Biochemist: The target is a DUF7674 domain-containing protein: MLPDAKIPLLIAQQIPALSPGMEQTGPVTQTIRTFTAYTKQLINKGQLQEVKKCFSMAGVLYRNGSTLLKNAIEDVFLYSISPFLEAQQYIKESLPQSLKHLRNQHLKNTLC

The starting nanobody, numbered sequentially like the target, is: EVQLVESGGGLVQAGGSLRLFCAASGFTFSTDIVAWLRQAPGKRREWVALIDSDGDAHYADSVKDRFTISRDNAKNTVSLQMNSLKPEDTAIYFCARLDGFRIDLWGQGTQVTVSS

A model of the two together, with the target as the first chain:
Amino acid sequence: MLPDAKIPLLIAQQIPALSPGMEQTGPVTQTIRTFTAYTKQLINKGQLQEVKKCFSMAGVLYRNGSTLLKNAIEDVFLYSISPFLEAQQYIKESLPQSLKHLRNQHLKNTLC
Amino acid sequence: EVQLVESGGGLVQAGGSLRLFCAASGFTFSTDIVAWLRQAPGKRREWVALIDSDGDAHYADSVKDRFTISRDNAKNTVSLQMNSLKPEDTAIYFCARLDGFRIDLWGQGTQVTVSS
């Protein structure tokens, strides 16, 4: 399990452009909001290889994170990214399987 | 003006088959998740099937292996093939478009009645 305190450093190591936004101390949920906003910027700019890196990072955080981190990936990241996935199928294909399955569960729950 | 229009409903005997269609007007389905839902008299609306923009389909347990959802982007339609129909399938069937995790557009519904 990845400790919440190390998540900002882990993100900054893999995505150096986020280093300034990761220097702040705060709850891991805020770290995920910053990460999510950056990922949305990349999608809007069409920077596909960088989007792939962000999706891969989100998968690692979801599989290995604390309950609080898993909830932030689910409720902040996935919720915010999902509207863009159907319009950009090659980005959708980059979503890790754990997050694809989670998204499908939420789609079905929306219909109940 | 953006609309969903269902068609293909009707009266059918138990064990029979029916195909429903959902046609998009004012937009193109090619990038949308589409679902079929149904509501029987006196019951809550329930989901039946959904299909994403890649054609990946998912089904409620009650209709699995009997119903098939498909999309035809050239005709700008989504269809629901319903086989081995039972009286319990009697309902108004609605198609719906999803934006993220919200339904943002509904059709008017088409009645399916399965007699024994």

Structural biologist: All structures and effects on binding here are computed, not measured.

Biochemist: Evaluate L50K/F101W: better binder, worse binder, or equivalent?

Structural biologist: Predicted worse. The binder's Leu50, in CDR2, touches the target's Leu107 and Leu111. Its Phe101, in CDR3, lies against target Tyr79, Ser82, Arg103, His106 and Leu107. The variant has no reliable pose, so burying a charge or crowding that patch are only possible explanations.

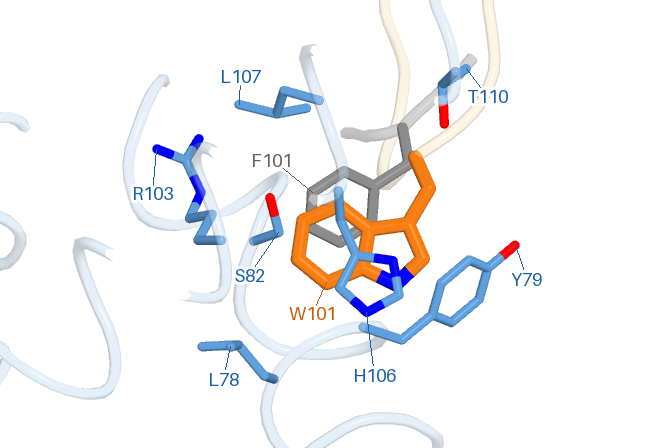
F101W near target Tyr79, Arg103 and His106, with the old side chain gray, the new one orange and target residues blue. Here and below, any dashes link polar atoms that lie close in one sampled model; the description keeps to bonds found in a majority of the models.

Biochemist: Gain, loss or no change from S53P/H58D?

Structural biologist: A large predicted loss, with no dependable placement. In CDR2, Ser53 hydrogen-bonds to the target's Glu86 and Gln89, and His58 touches its Lys108. Proline has neither a hydroxyl nor a backbone NH to donate, which may matter.

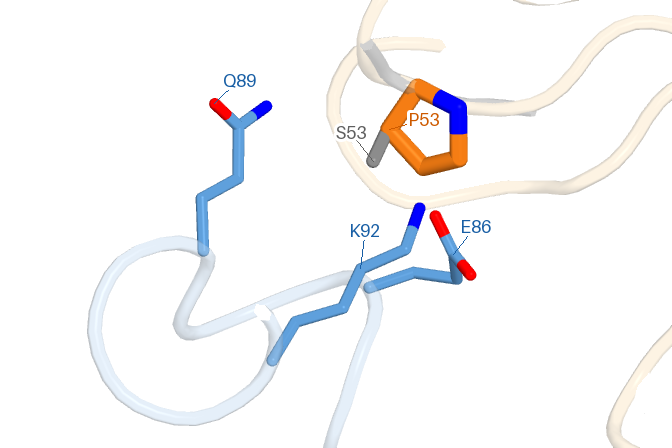
S53P laid onto the earlier pose, near target Glu86 and Gln89.

Biochemist: I33T/F101H: good idea or bad idea for binding?

Structural biologist: Bad idea; predicted binding drops. Ile33, in CDR1, rests against target Glu86 and Leu107. The new pose is uncertain, but both changes add polarity, perhaps weakening the cover over that leucine.

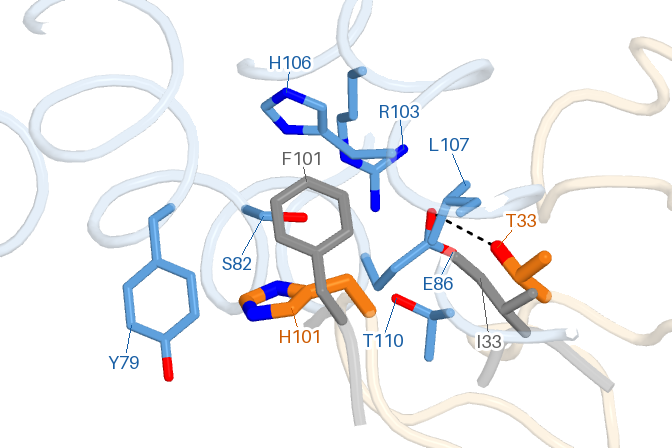
I33T/F101H near target Tyr79, Glu86 and Leu107.

Biochemist: How does L50P/S53T compare with the start?

Structural biologist: It is a worse binder in the prediction, without a settled pose. Proline could distort the strand that presents Leu50 to the target's leucines. Threonine keeps Ser53's hydroxyl but adds a branch near target Glu86.

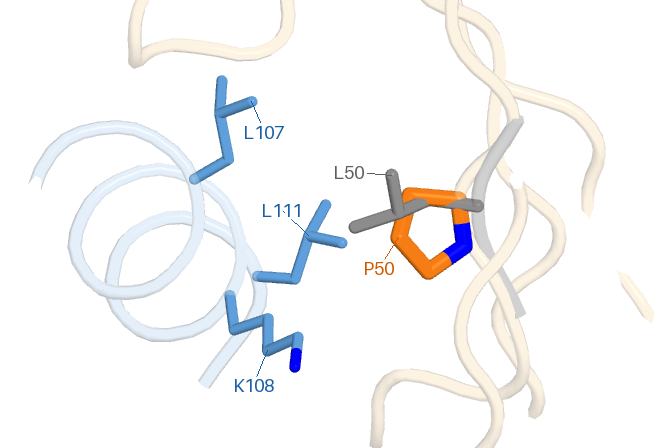
L50P laid onto the earlier pose, near target Leu107 and Leu111.

Biochemist: Gain or loss from H58Y/F101V?

Structural biologist: A large computed loss, and the docking is unclear. Valine probably cannot span the target surface that Phe101 covers here, though the bulkier tyrosine beside target Lys108 could also contribute.

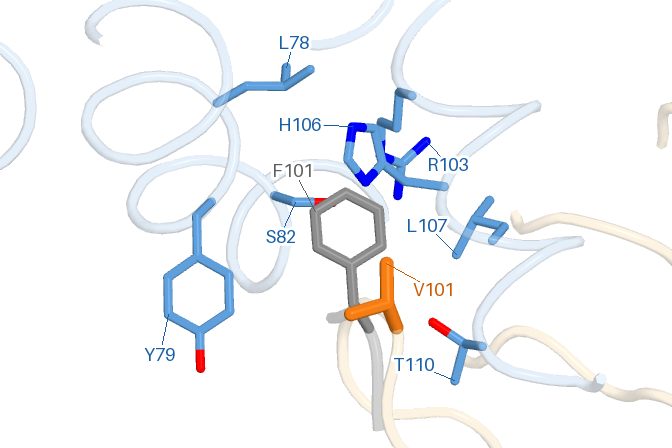
F101V laid onto the earlier pose, near target Tyr79 and His106.

Biochemist: Is I33P/D54N a good idea?

Structural biologist: No, expected affinity falls. Asp54, in CDR2, hydrogen-bonds to target Gln89 and forms a salt bridge with Lys92. Asparagine removes the charge, while proline may reshape CDR1. No trustworthy pose emerges to separate these effects.

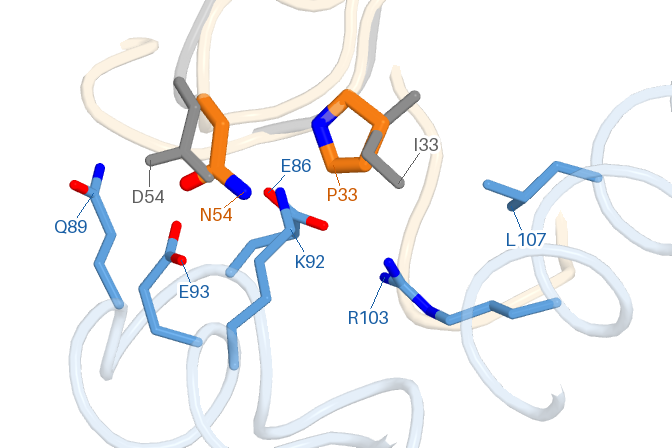
I33P/D54N laid onto the earlier pose, near target Glu86, Lys92 and Leu107.

Biochemist: Evaluate D52A/D54N.

Structural biologist: Predicted far worse, with no clear binding mode. Both CDR2 aspartates pair with the target's Lys92. Asp52 also sits near the like-charged Glu86, but any relief from that repulsion may be outweighed by leaving the lysine unpartnered.

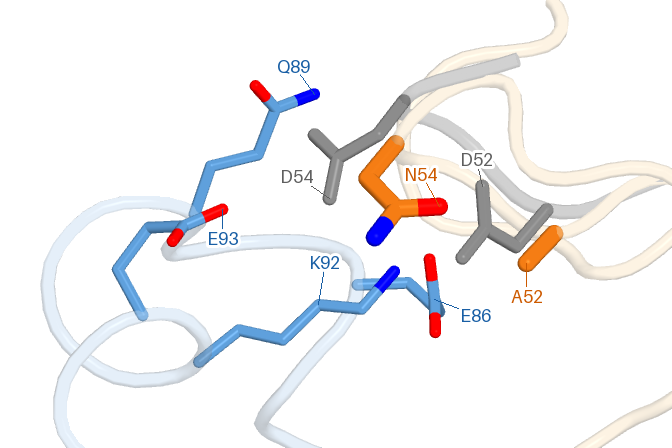
D52A/D54N laid onto the earlier pose, near target Glu86 and Lys92.

Biochemist: Gain, loss or no change from T31Y/F101G?

Structural biologist: A large modelled loss, and the placement is unreliable. Thr31, in CDR1, touches target Ala87, where tyrosine may fit poorly. Glycine strips away Phe101's broad contact and could loosen CDR3.

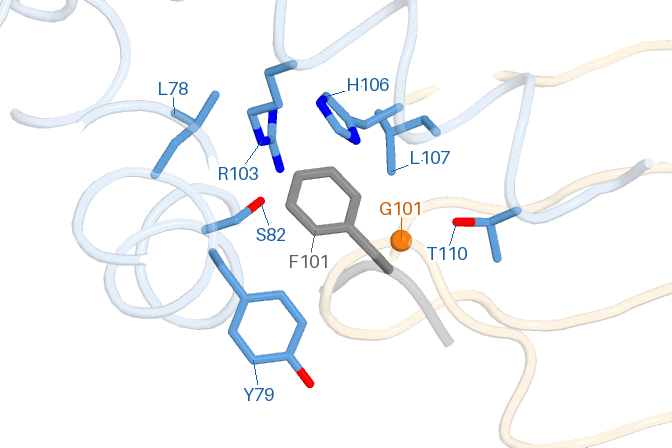
F101G laid onto the earlier pose, near target Tyr79 and Leu107.

Biochemist: D54N/F101L: good or bad for binding?

Structural biologist: Bad, by the prediction. Leucine stays hydrophobic but lacks the flat ring, and asparagine again gives up a salt bridge to target Lys92. The pose is too uncertain to blame either.

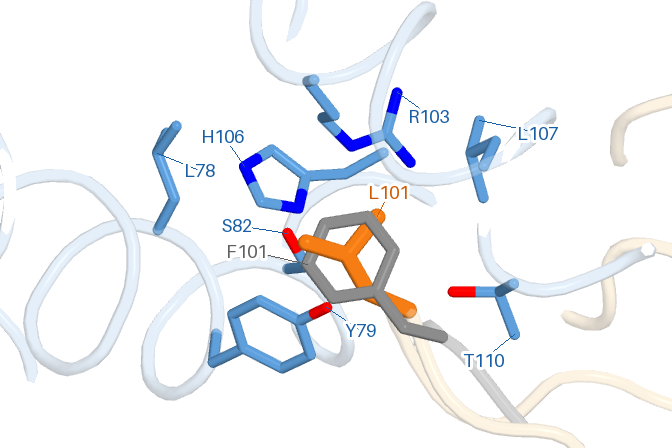
F101L near target Tyr79, His106 and Leu107.

Biochemist: Is T31K/L98I better, worse or equivalent?

Structural biologist: Predicted worse, again without a firm pose. Leu98, in CDR3, touches target Leu111, and isoleucine's earlier branch might alter that fit. Lysine meanwhile brings a long, charged side chain beside target Ala87.

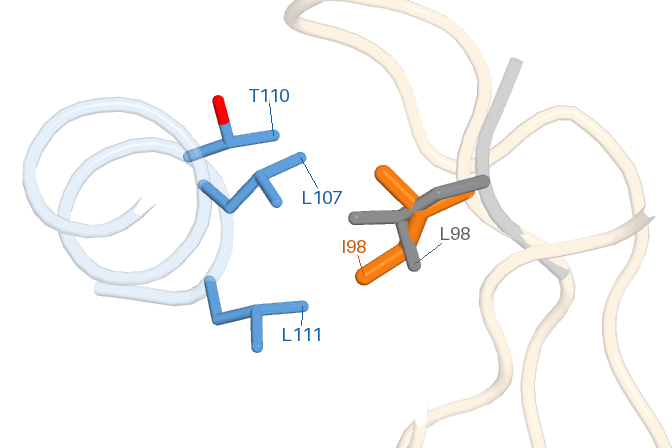
L98I laid onto the earlier pose, near target Leu107 and Leu111.

Biochemist: Gain or loss from I33K/D54Q?

Structural biologist: A large predicted loss, with the docking unresolved. Lysine might reach target Glu86, but it replaces a hydrophobic partner of Leu107. Glutamine cannot keep Asp54's salt bridge.

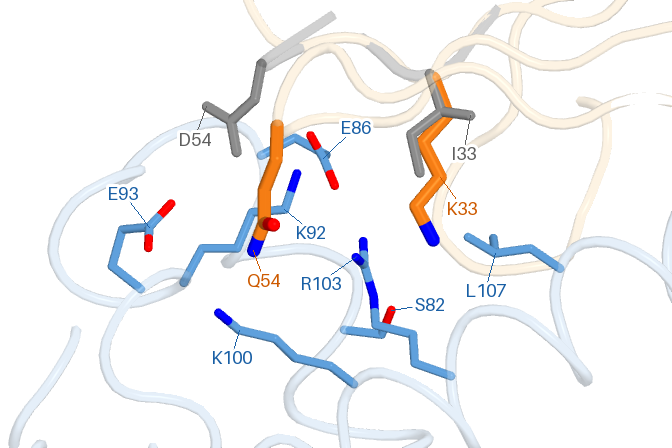
I33K/D54Q laid onto the earlier pose, near target Glu86, Lys92 and Leu107.

Biochemist: Would D52F/D54T be a good idea?

Structural biologist: No, computed binding drops. Both acidic partners of target Lys92 disappear, and a large ring enters a charged region. Either could hurt, but there is no convincing pose. The start remains the running best.

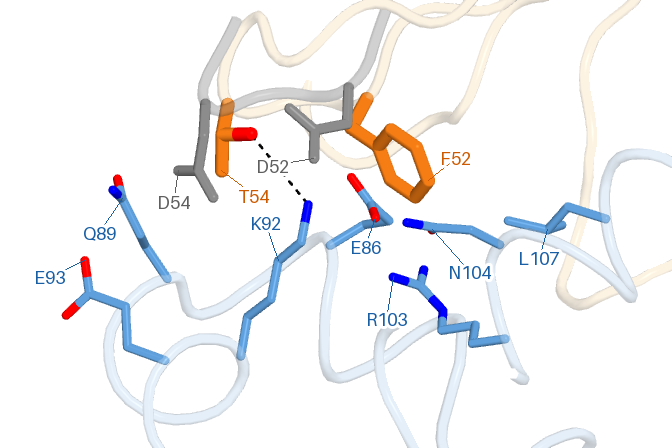
D52F/D54T near target Glu86, Gln89 and Lys92.

Biochemist: Evaluate H58Q/G100D.

Structural biologist: A better predicted binder, and the new running best. Gln58 keeps histidine's contact with target Lys108 and adds a hydrogen bond to Asn104. In CDR3, Gly100 only grazes the target, whereas Asp100 hydrogen-bonds to its Ser82, touches Pro83 and forms a salt bridge with Arg103. Both changes find polar partners, so both may help.

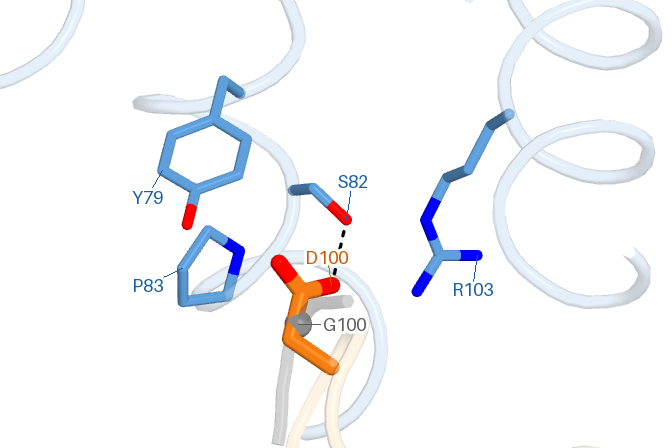
G100D near target Ser82, Pro83 and Arg103.

Biochemist: On that design, gain or loss from D54Y/L98P?

Structural biologist: A predicted gain, so both carry forward. Tyr54 trades the salt bridge for hydrogen bonds to the target backbone from Leu85 through Gln89, and lies against Glu86, Gln89 and Lys92. Asp52 still supplies a charge for that lysine, which may make the trade affordable. Pro98 keeps Leu98's contact with target Leu111 and adds Leu107.

Elsewhere, Gln58 gains a hydrogen bond to target Lys108, and Asp99 a backbone hydrogen bond to Thr110, while Phe101 leaves Arg103. The credit cannot be divided between the changes.

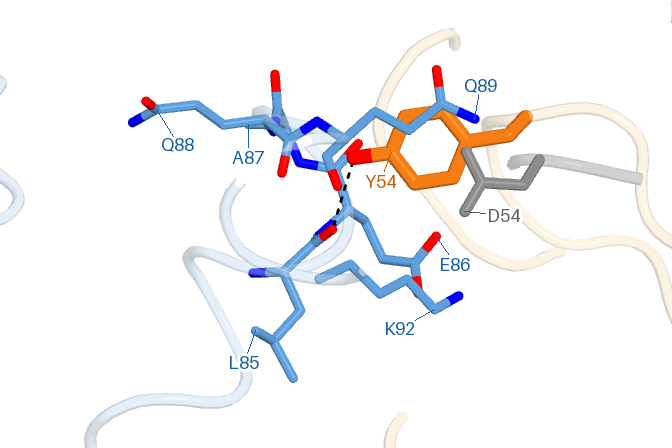
D54Y near target Leu85 through Gln89 and Lys92.

Biochemist: L50N/S53Q: good idea or bad?

Structural biologist: Bad; predicted binding drops sharply, leaving no credible pose. In the running best, Leu50 meets target Leu107 and Lys108, and Ser53 bonds to both the backbone and side chain of Glu86. Asparagine sacrifices hydrophobic contact, and glutamine may be too long for serine's close fit.

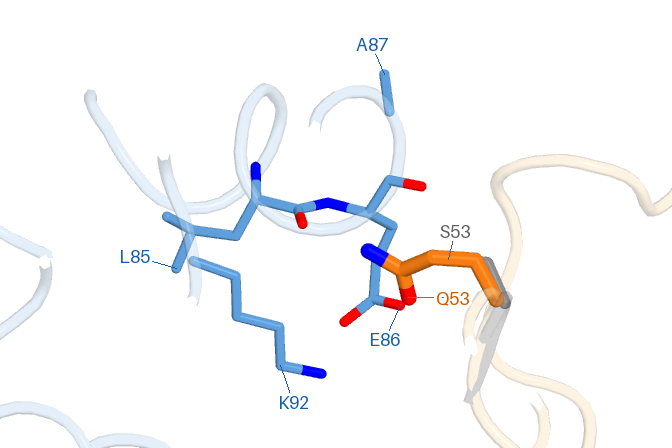
S53Q laid onto the earlier pose, near target Leu85 and Glu86.

Biochemist: Is T31N/F101E better, worse or equivalent?

Structural biologist: Predicted better, and it becomes the running best. Asn31 touches target Ala87 just as threonine does. Phe101 by now touches only target Tyr79, and Glu101 keeps that contact, so the ring may have become dispensable. Tyr54 picks up target Gln88, and Asp100 picks up Tyr79, but the contacts do not clearly explain the gain.

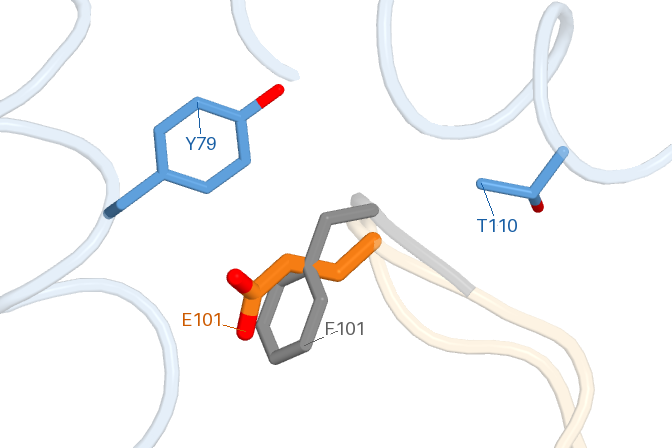
F101E near target Tyr79 and Thr110.

Biochemist: Gain, loss or no change from S53P/D99I?

Structural biologist: A large computed loss, without a reliable placement. Proline again removes Ser53's hydrogen-bond donors beside target Glu86. Asp99, in CDR3, binds target Thr110 through its backbone, so isoleucine might act by reshaping the loop.

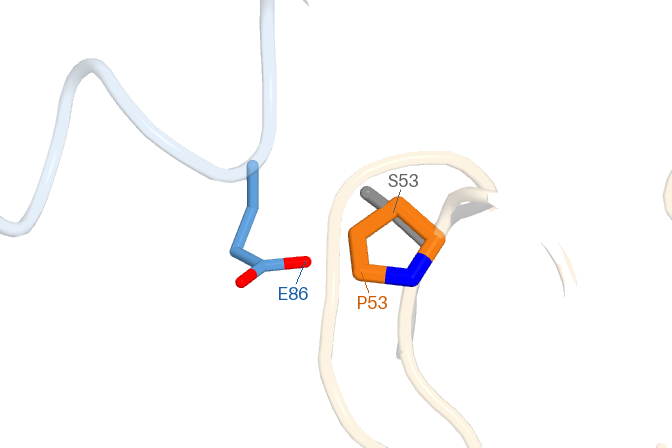
S53P laid onto the earlier pose, near target Glu86.

Biochemist: Is D99I/I103N good or bad for binding?

Structural biologist: Very bad in the prediction, and the pose is doubtful. Besides the possible disturbance at Asp99, asparagine replaces Ile103, a hydrophobic CDR3 partner of target Leu111.

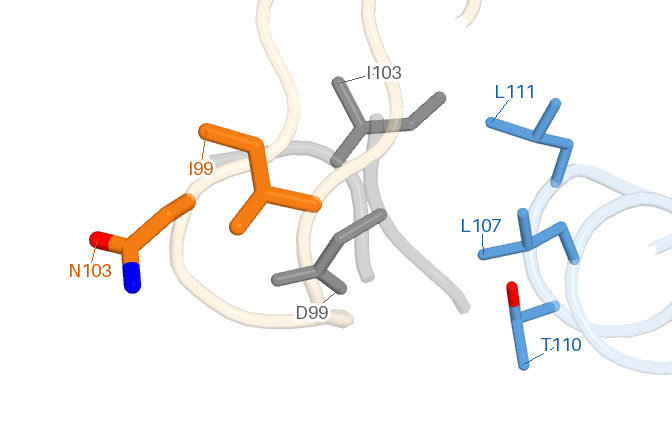
D99I/I103N near target Thr110 and Leu111.

Biochemist: Evaluate L50I/Q58N.

Structural biologist: Predicted far worse. Ile50 touches target Leu111 instead of Leu107 and Lys108. Asn58 makes no lasting contact, probably being too short for glutamine's hydrogen bonds to Asn104 and Lys108. Binder Ala35 gains target Leu111 and Asp100 gains a backbone bond to His106, but Asp99 loses Thr110. Even conservative changes seem to shift this fit.

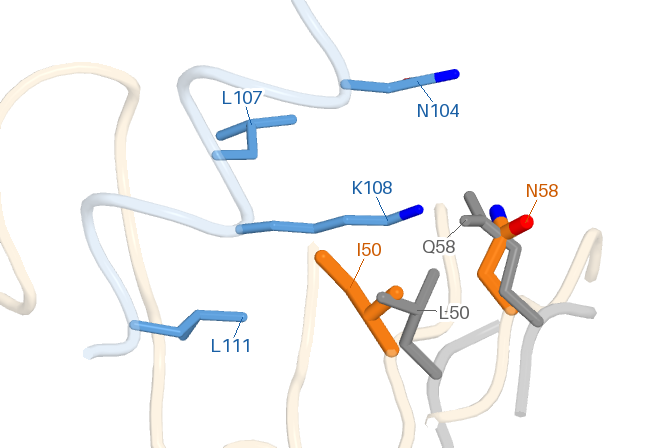
L50I/Q58N near target Asn104, Leu107, Lys108 and Leu111.

Biochemist: Which design is best overall?

Structural biologist: The one carrying T31N/D54Y/H58Q/L98P/G100D/F101E. It is predicted to bind far better than the start, with moderate confidence in its interface: EVQLVESGGGLVQAGGSLRLFCAASGFTFSNDIVAWLRQAPGKRREWVALIDSYGDAQYADSVKDRFTISRDNAKNTVSLQMNSLKPEDTAIYFCARPDDERIDLWGQGTQVTVSS

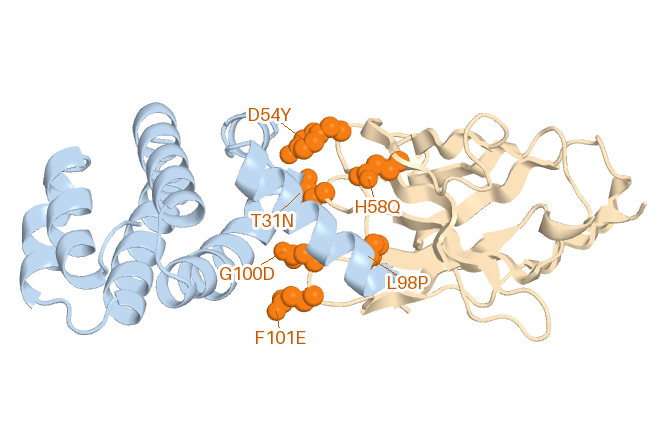
The final complex, with the target pale blue, the binder pale orange and side chains that differ from the start as orange spheres.

Biochemist: What does this target want from a binder?

Structural biologist: The predictions favor hydrophobic cover over the target's helical Leu107 and Leu111, supplied by the binder's Ile33, Leu50, Pro98, Ile103 and framework Leu37 and Trp47. Around target Glu86 and Lys92, they favor a small hydrogen-bond donor at binder position 53, an acid at 52, and a tyrosine at 54 that reaches the backbone. Gln58 has the length to bond with target Asn104 and Lys108. In CDR3, Asp100 bonds to Ser82 and the Asp99 backbone to Thr110, while position 101 accepts glutamate once its contact narrows to Tyr79.

They disfavor polar replacements in the hydrophobic patch, proline at 33, 50 or 53, isoleucine at 99, and removing both acids near Lys92. Since every variant pairs two changes, these preferences for single positions remain inferences.